The starting design was an 85-residue minibinder set against a DUF4440 domain-containing protein from Paramuricea clavata, resting on it mainly through helices 2 and 3.

Target sequence: MADVKAELQSRVAKLGECFVDKKPEEIINFYTDDCRVLPPGAPAVQGKEALKAFFGAMMKFVEKVDKVENNVLEIISMDGDLATSMNTDTTYDADGKIVVTNKSLTVWKKVDGLWQIHWTAWNGDKAAPTPA

Starting binder: SPSSDQLKLLKAIIKTLEKVIDEADNDDDDDGDYDDDDKKDLKRILKELKKILKKRENGEDDDDIAFEYAVYGIRYYLQQAFGIN

In silico complex, binder last:
């Protein structure tokens, strides 16, 4: 359990660096080939090619990202090559101001000895605007 | 069609962003939702969205699946970073 948590923490830290570097082609290598990603306010993103387009477009506009801090808070379950974790992430701009904070539920699959994101769902900590 | 729906969505995002920027520029107090750096970023983003729209309308982008998910990514970012829906 503790060794797996350390491995997952190392993976999300490296993933965060790829987001700072704005390299969607490297980001997608943290995901399984048949991954499913469930962002708030958008349909499910299925597979690496769709995910590359989703993150790639988002990154064209992101000038404020100086640091992404990812944390594996808890491993909820493990069974063989599957693990489920609760994570948080915080994105900072160059002035150290928080741009966004998210929480996520992530299913990991160990593929060829390496933990990859298989399913993930996240949403922000900031309350959604009240509809008019 | 999905491509047509996404083009319509991109146009709606642009229109919403234009309204948000105009309202932010006309706010007489500086304690609104967006500081000067936010306003600068929103204007830069608007310029980039208009470039994407023009490229798509000119037929310079023919990958419908990539365009569809890119528009969702743009909407997601605006919501998360600026609270824009």
């Amino acid at each position: 359990m503790a060794d797996v948590k350390a491995e997952l923490q190392s993976r999300v830290a490296k993933l965060g660096e790829c987001f700072v570097d704005k390299k969607p082609e490297e980001i997608i290598n943290f995901y399984t080939d048949d991954c499913r990603v469930l962002p708030p306010g958008a349909p499910a993103v299925q597979g690496k090619e769709a995910l590359k387009a989703f993150f790639g477009a988002m990154m064209k506009f992101v000038e404020k990202v100086d640091k992404v801090e990812n944390n594996v808070l808890e491993i909820i379950s493990m069974d063989g090559d599957l693990a489920t974790s609760m994570n948080t992430d915080t994105t900072y701009d160059a002035d150290g101001k928080i741009v966004v904070t998210n929480k996520s539920l992530t299913v990991w699959k160990k593929v060829d000895g390496l933990w990859q994101i298989h399913w993930t769902a996240w949403n922000g900590d900031k309350a959604a605007p009240t509809p008019a | 069609s999905p491509s047509s729906d996404q083009l319509k969505l991109l146009k709606a995002i642009i229109k919403t962003l234009e309204k948000v920027i105009d309202e932010a520029d006309n706010d007489d107090d500086d304690d609104g939702d967006y500081d000067d750096d936010d306003k600068k970023d929103l204007k830069r983003i608007l310029k980039e969205l208009k470039k994407i729209l023009k490229k798509r309308e000119n037929g310079e982008d023919d990958d419908d699946i990539a365009f569809e998910y890119a528009v969702y990514g743009i909407r997601y970012y605006l919501q998360q970073a600026f609270g824009i829906n």

Binder helix 2 gathered around target F61, and its R44 formed a salt bridge with target E63. Helix 3 laid Y69, Y72, Y76 and Y77 along a mostly nonpolar stretch including target F54 and M58. All structures and outcomes here were computed, and none was checked by experiment.

Each step made replacements in the binder and was compared with the template, the best design so far. Replacements carried forward only when they improved on it.

## Step 1: I45E + Y69F

I45E + Y69F ranked worse, with no reliable placement on the target. Binder I45 had rested against target F61, and Y69 against V45, A50 and F54. Putting a charge beside F61 seems more disruptive than removing a hydroxyl, but neither was tested alone.

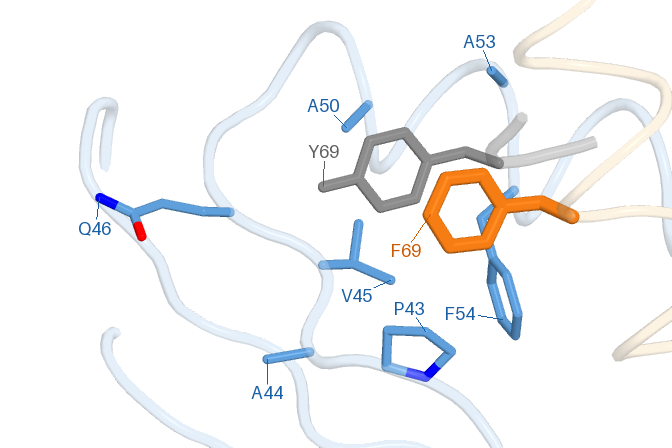
Y69F near target V45, A50 and F54, with the old side chain gray, the new one orange and target residues blue. These views use one predicted model apiece and draw its polar contacts as dashes; some don't hold up in repeat predictions, and the text doesn't count them.

## Step 2: D38S + E48L

D38S + E48L brought a large predicted loss and an uncertain pose. In helix 2, D38 had only grazed target K97, while E48 lay against F61. Both replacements removed negative charge near target lysines, which may have mattered.

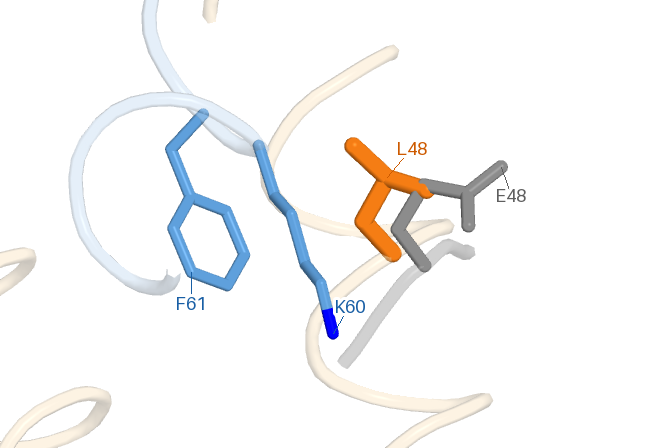
E48L beside target K60 and F61.

## Step 3: L49A + Q80R

L49A + Q80R was computed to be unfavorable, and its docking was unresolved. Alanine shortened a side chain that had touched target F61, while arginine added bulk and charge where Q80 had brushed target P40, N102 and G124. Either could have contributed.

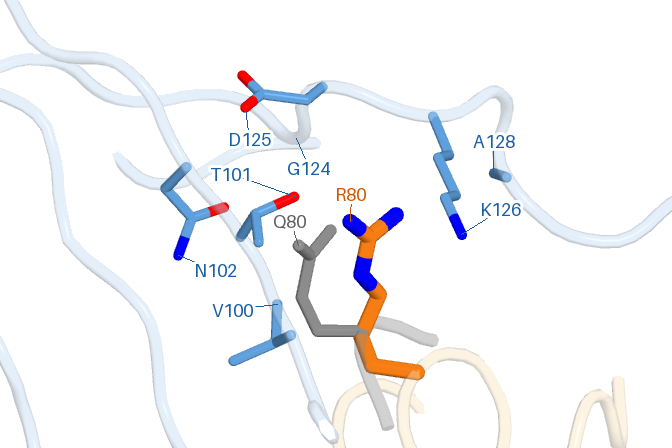
Q80R near target V100, N102 and G124.

## Step 4: Y72V + I74E

Y72V + I74E ranked far worse, leaving no trustworthy pose. Binder Y72 had covered target P43 and F54, and I74 had met F61. Losing a ring and adding a charge probably left this oily surface poorly matched.

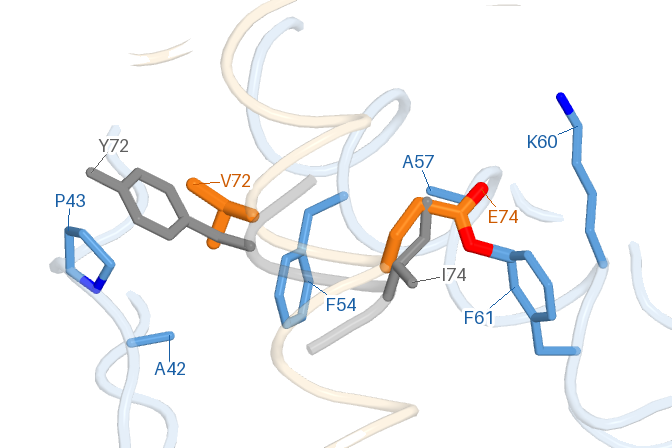
Y72V and I74E near target P43, F54 and F61.

## Step 5: A66D

A66D alone gave a predicted loss, and the binder could not be placed with confidence. A66, on helix 3, had lightly touched target A53. Aspartate may be too large or too polar for that spot.

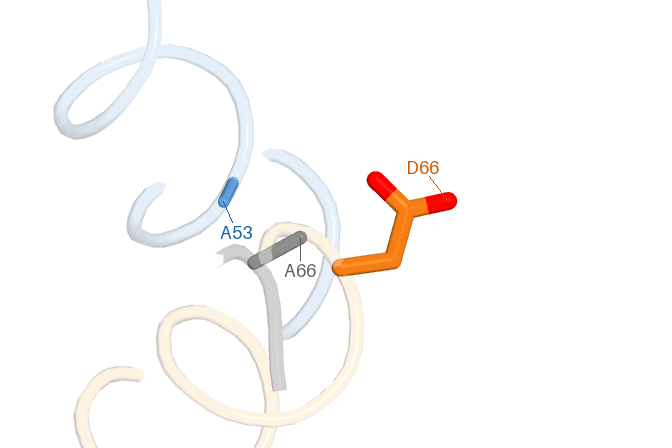
A66D by target A53, with the variant laid onto the earlier pose.

## Step 6: D25E

D25E left the ranking essentially unchanged. This helix 1 position kept its charge and made no lasting contact with the target in either form.

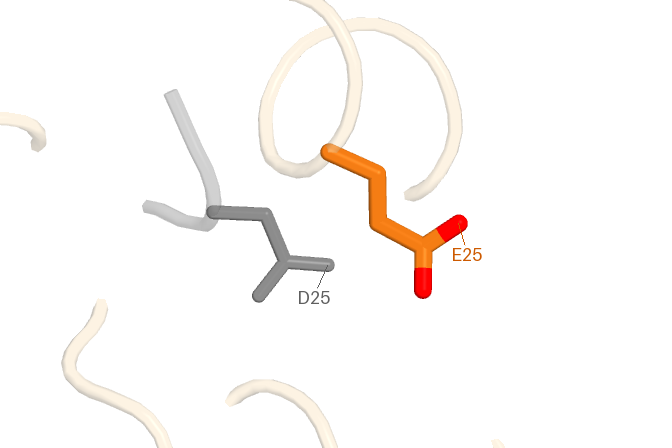
D25E, with no target residue close enough to draw.

## Step 7: Y69L + Q80M

Y69L + Q80M came out about even. Leucine kept only target A50 of the tyrosine's partners, while methionine reached V100. Binder R44 and Y77 gained hydrogen bonds to the target backbone, but L49 and I52 left F61, so gains and losses may have cancelled.

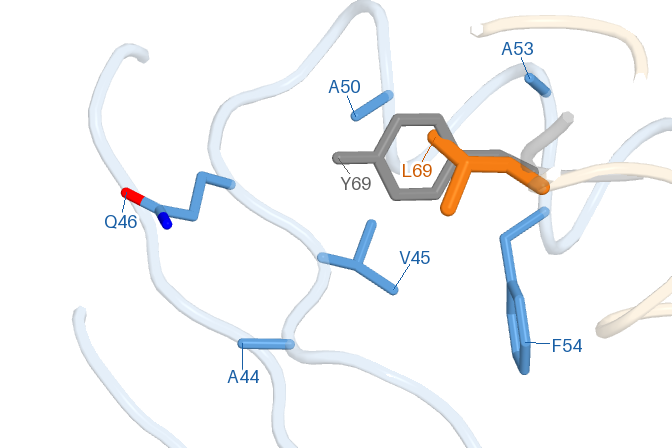
Y69L near target V45, A50 and F54.

## Step 8: Y69K + Y77V

Y69K + Y77V was computed to be strongly unfavorable, with no dependable pose. Lysine brought charge to the nonpolar patch at target V45, A50 and F54. Valine may also have been too short to replace Y77 against target M58, F61 and V62.

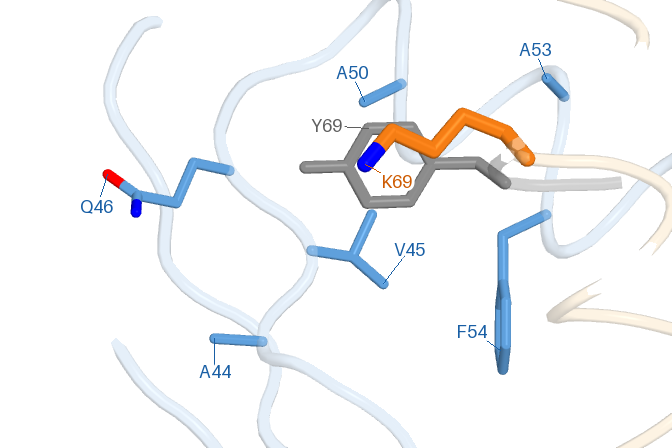
Y69K near target V45, A50 and F54.

## Step 9: A81E

A81E ranked better and became the template. Alanine had made no regular target contact, and glutamate merely skimmed target P129. Elsewhere, binder Y34 met target A132 and Y77 hydrogen-bonded to the F61 backbone, while I52 left F61. The benefit may therefore have been indirect.

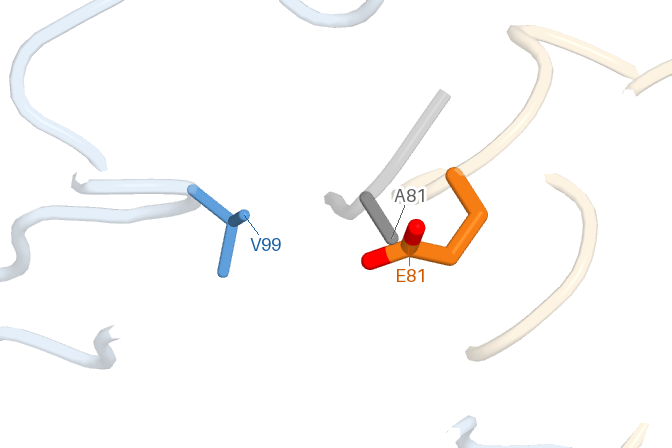
A81E near target V99.

## Step 10: L49V + F82M

L49V + F82M produced a predicted loss. Valine still touched target F61, but methionine gave up the ring's faint contacts with target P129, T130 and P131. Binder Q80 settled against target P40, yet the newly gained Y34 and Y77 interactions disappeared, a possible source of the cost.

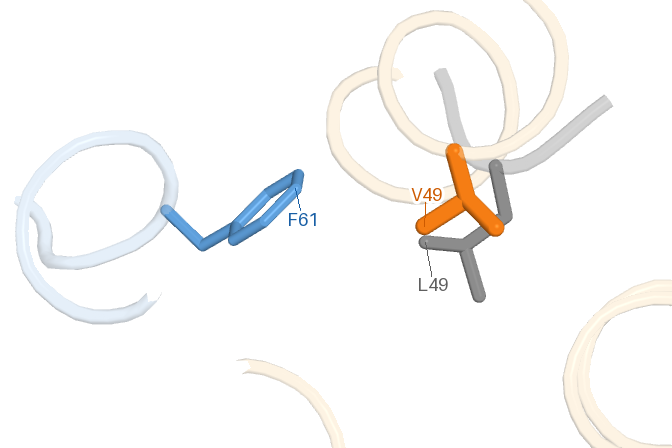
L49V beside target F61.

## Step 11: D41M + Y77L

D41M + Y77L delivered a large predicted gain, and both entered the template. D41, on helix 2, had held a negative charge near target E63. Methionine removed that likely repulsion and nestled against both E63 and F61.

L77 kept target M58 and F61 but surrendered V62 and the backbone hydrogen bond. Binder I65 and I74 gained contacts with target A50 and A57, respectively, while Y34 left A132. Charge relief and a closer nonpolar fit are both plausible, and the credit belongs to the pair.

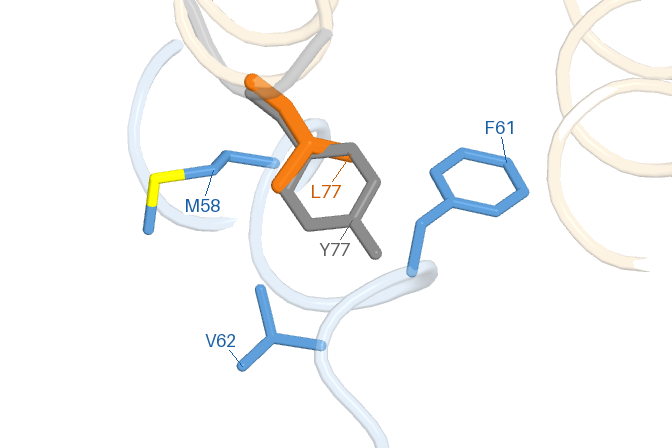
Y77L near target M58, F61 and V62.

## Step 12: R44Y + Q80M

R44Y + Q80M ranked far worse. Tyrosine kept the contact with target F61 but lost the salt bridge to E63, and binder M41 slipped off F61. Position 80 stayed marginal. Q80M had appeared in a neutral pair earlier, so suspicion falls on losing the arginine.

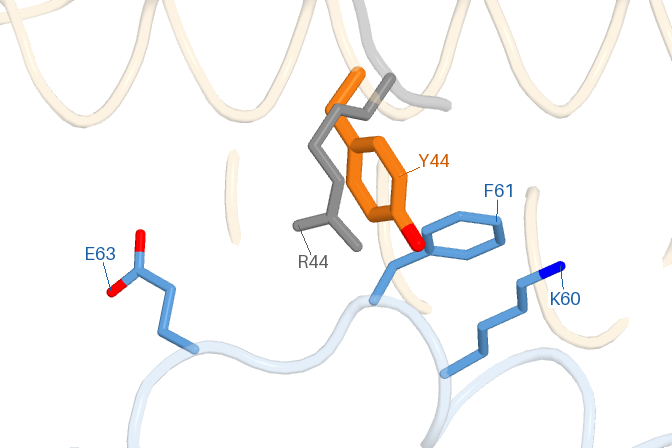
R44Y near target K60, F61 and E63.

## Step 13: D33L + Q80V

D33L + Q80V was computed to be unfavorable. In a binder loop, leucine exchanged a glancing contact with target A132 for firmer ones with T130 and P131, while V80 only brushed V99 and V100. Binder Y72 gained target A42, but Y76 lost P39, perhaps a poor trade.

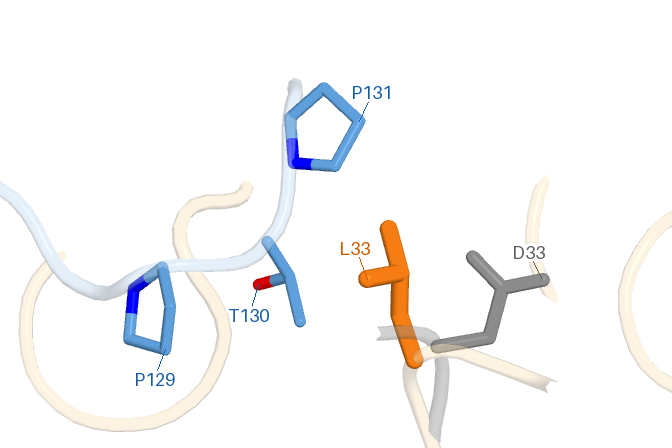
D33L by target P129, T130 and P131, with the old binder laid onto the new pose.

## Step 14: E68T + F82Y

E68T + F82Y ranked better, and the template took both. Position 68 stayed clear of the target, and either ring at 82 just grazed target P129. The contacts did not explain the gain.

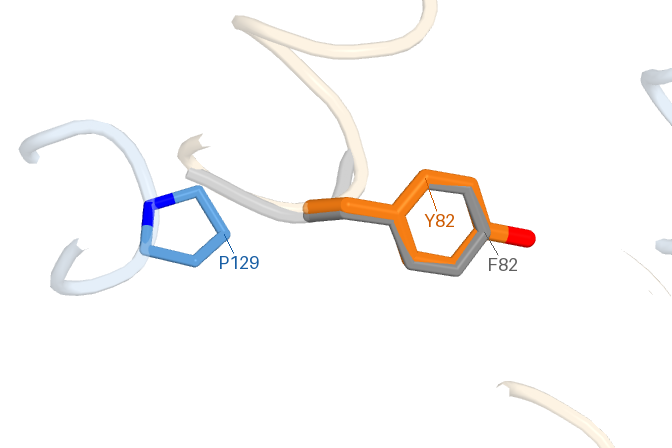
F82Y beside target P129.

## Step 15: G73A

G73A resulted in a predicted loss. Alanine pressed on target F54 and M58, which glycine had scarcely reached. Binder Y69 gained target A53, but I74 lost A57 and L77 lost M58. Even a methyl group may have wedged this part of helix 3 away.

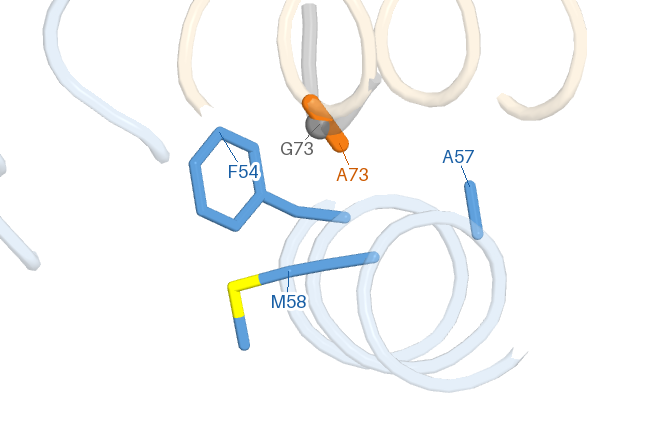
G73A near target F54, A57 and M58.

## Step 16: Y69A + Q80M

Y69A + Q80M made little difference to the ranking, although the pose shifted. Alanine kept target A50 and F54 and swapped V45 for A53, while methionine reached V100. New contacts included a salt bridge from binder D38 to target K64, whereas I65 left target E49 and Y76 left P39. Repositioning may have compensated for the missing ring.

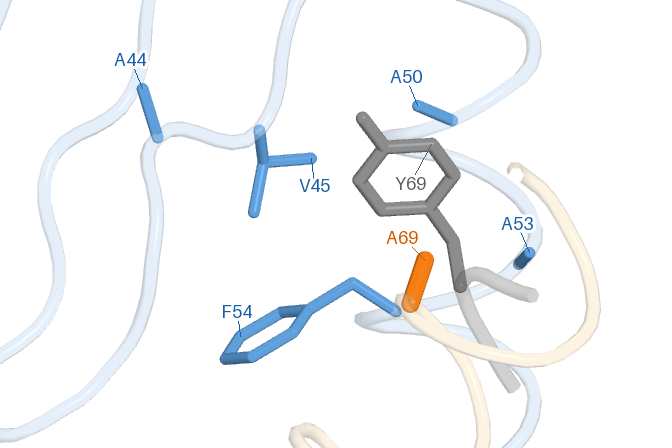
Y69A near target A50, A53 and F54.

## Step 17: G73K + L77H

G73K + L77H caused a large predicted loss and left the pose in doubt. Lysine put a long, charged chain by target F54 and M58, where even alanine had been unfavorable. Histidine added polarity where leucine had met M58 and F61.

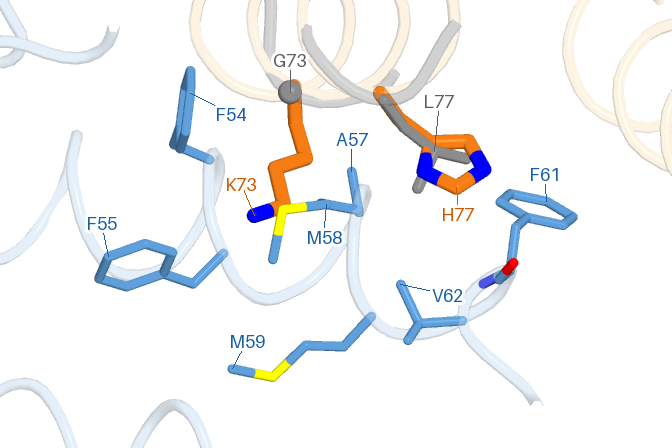
G73K and L77H near target F54, M58 and F61, with the variant laid onto the earlier pose.

## Step 18: E23L

E23L was computed to be neutral. Neither side chain at this helix 1 position engaged the target consistently.

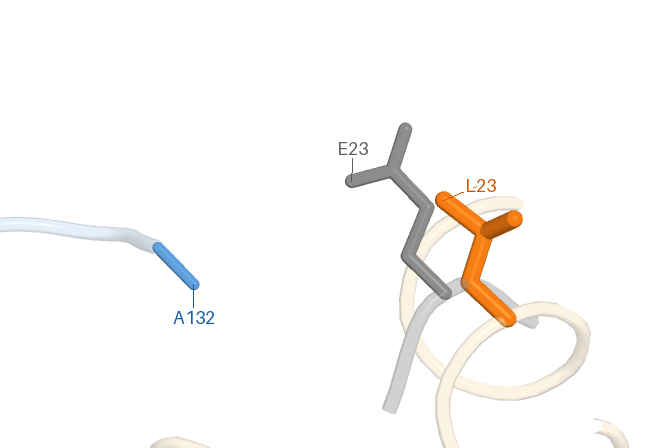
E23L, with target A132 nearby.

## The final design

The overall best came from step 14 and carried D41M + E68T + Y77L + A81E + F82Y. It ranked far better than the start, with a confidently predicted interface.

Final binder: SPSSDQLKLLKAIIKTLEKVIDEADNDDDDDGDYDDDDKKMLKRILKELKKILKKRENGEDDDDIAFTYAVYGIRYLLQQEYGIN

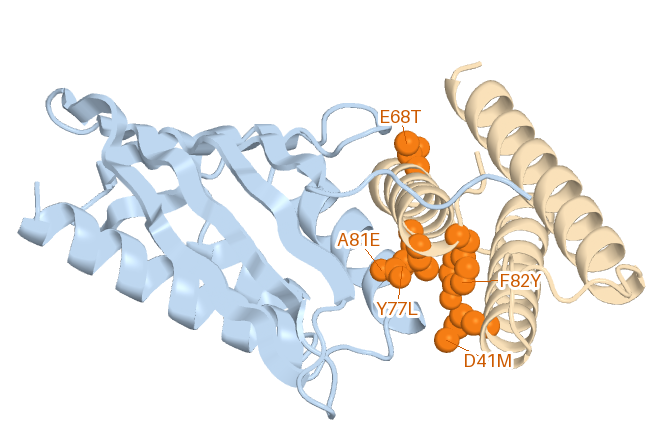
The final complex, target pale blue and binder pale orange, with changed side chains as orange spheres.

## What this target wants

The predictions favor nonpolar cover for target F54, M58 and F61. Binder M41, I45, I74 and L77 surrounded F61, while Y72 and Y76 covered F54 and the nearby prolines, with Y76 also hydrogen-bonding to target W122. Glycine was preferred at binder 73. Position 69 accepted leucine or alanine, at least alongside Q80M.

At the rim, the models favor complementary charge: binder R44 for target E63, binder E48 for target K60, and a neutral side chain at binder 41. E81 and the T68 and Y82 pair also helped, for less evident reasons.

The predictions argue against aspartate at binder 66 and added bulk at 73. From paired replacements, they also caution against charge at 45, 69 or 74, valine or histidine at 77, and giving up R44, E48 or Y72.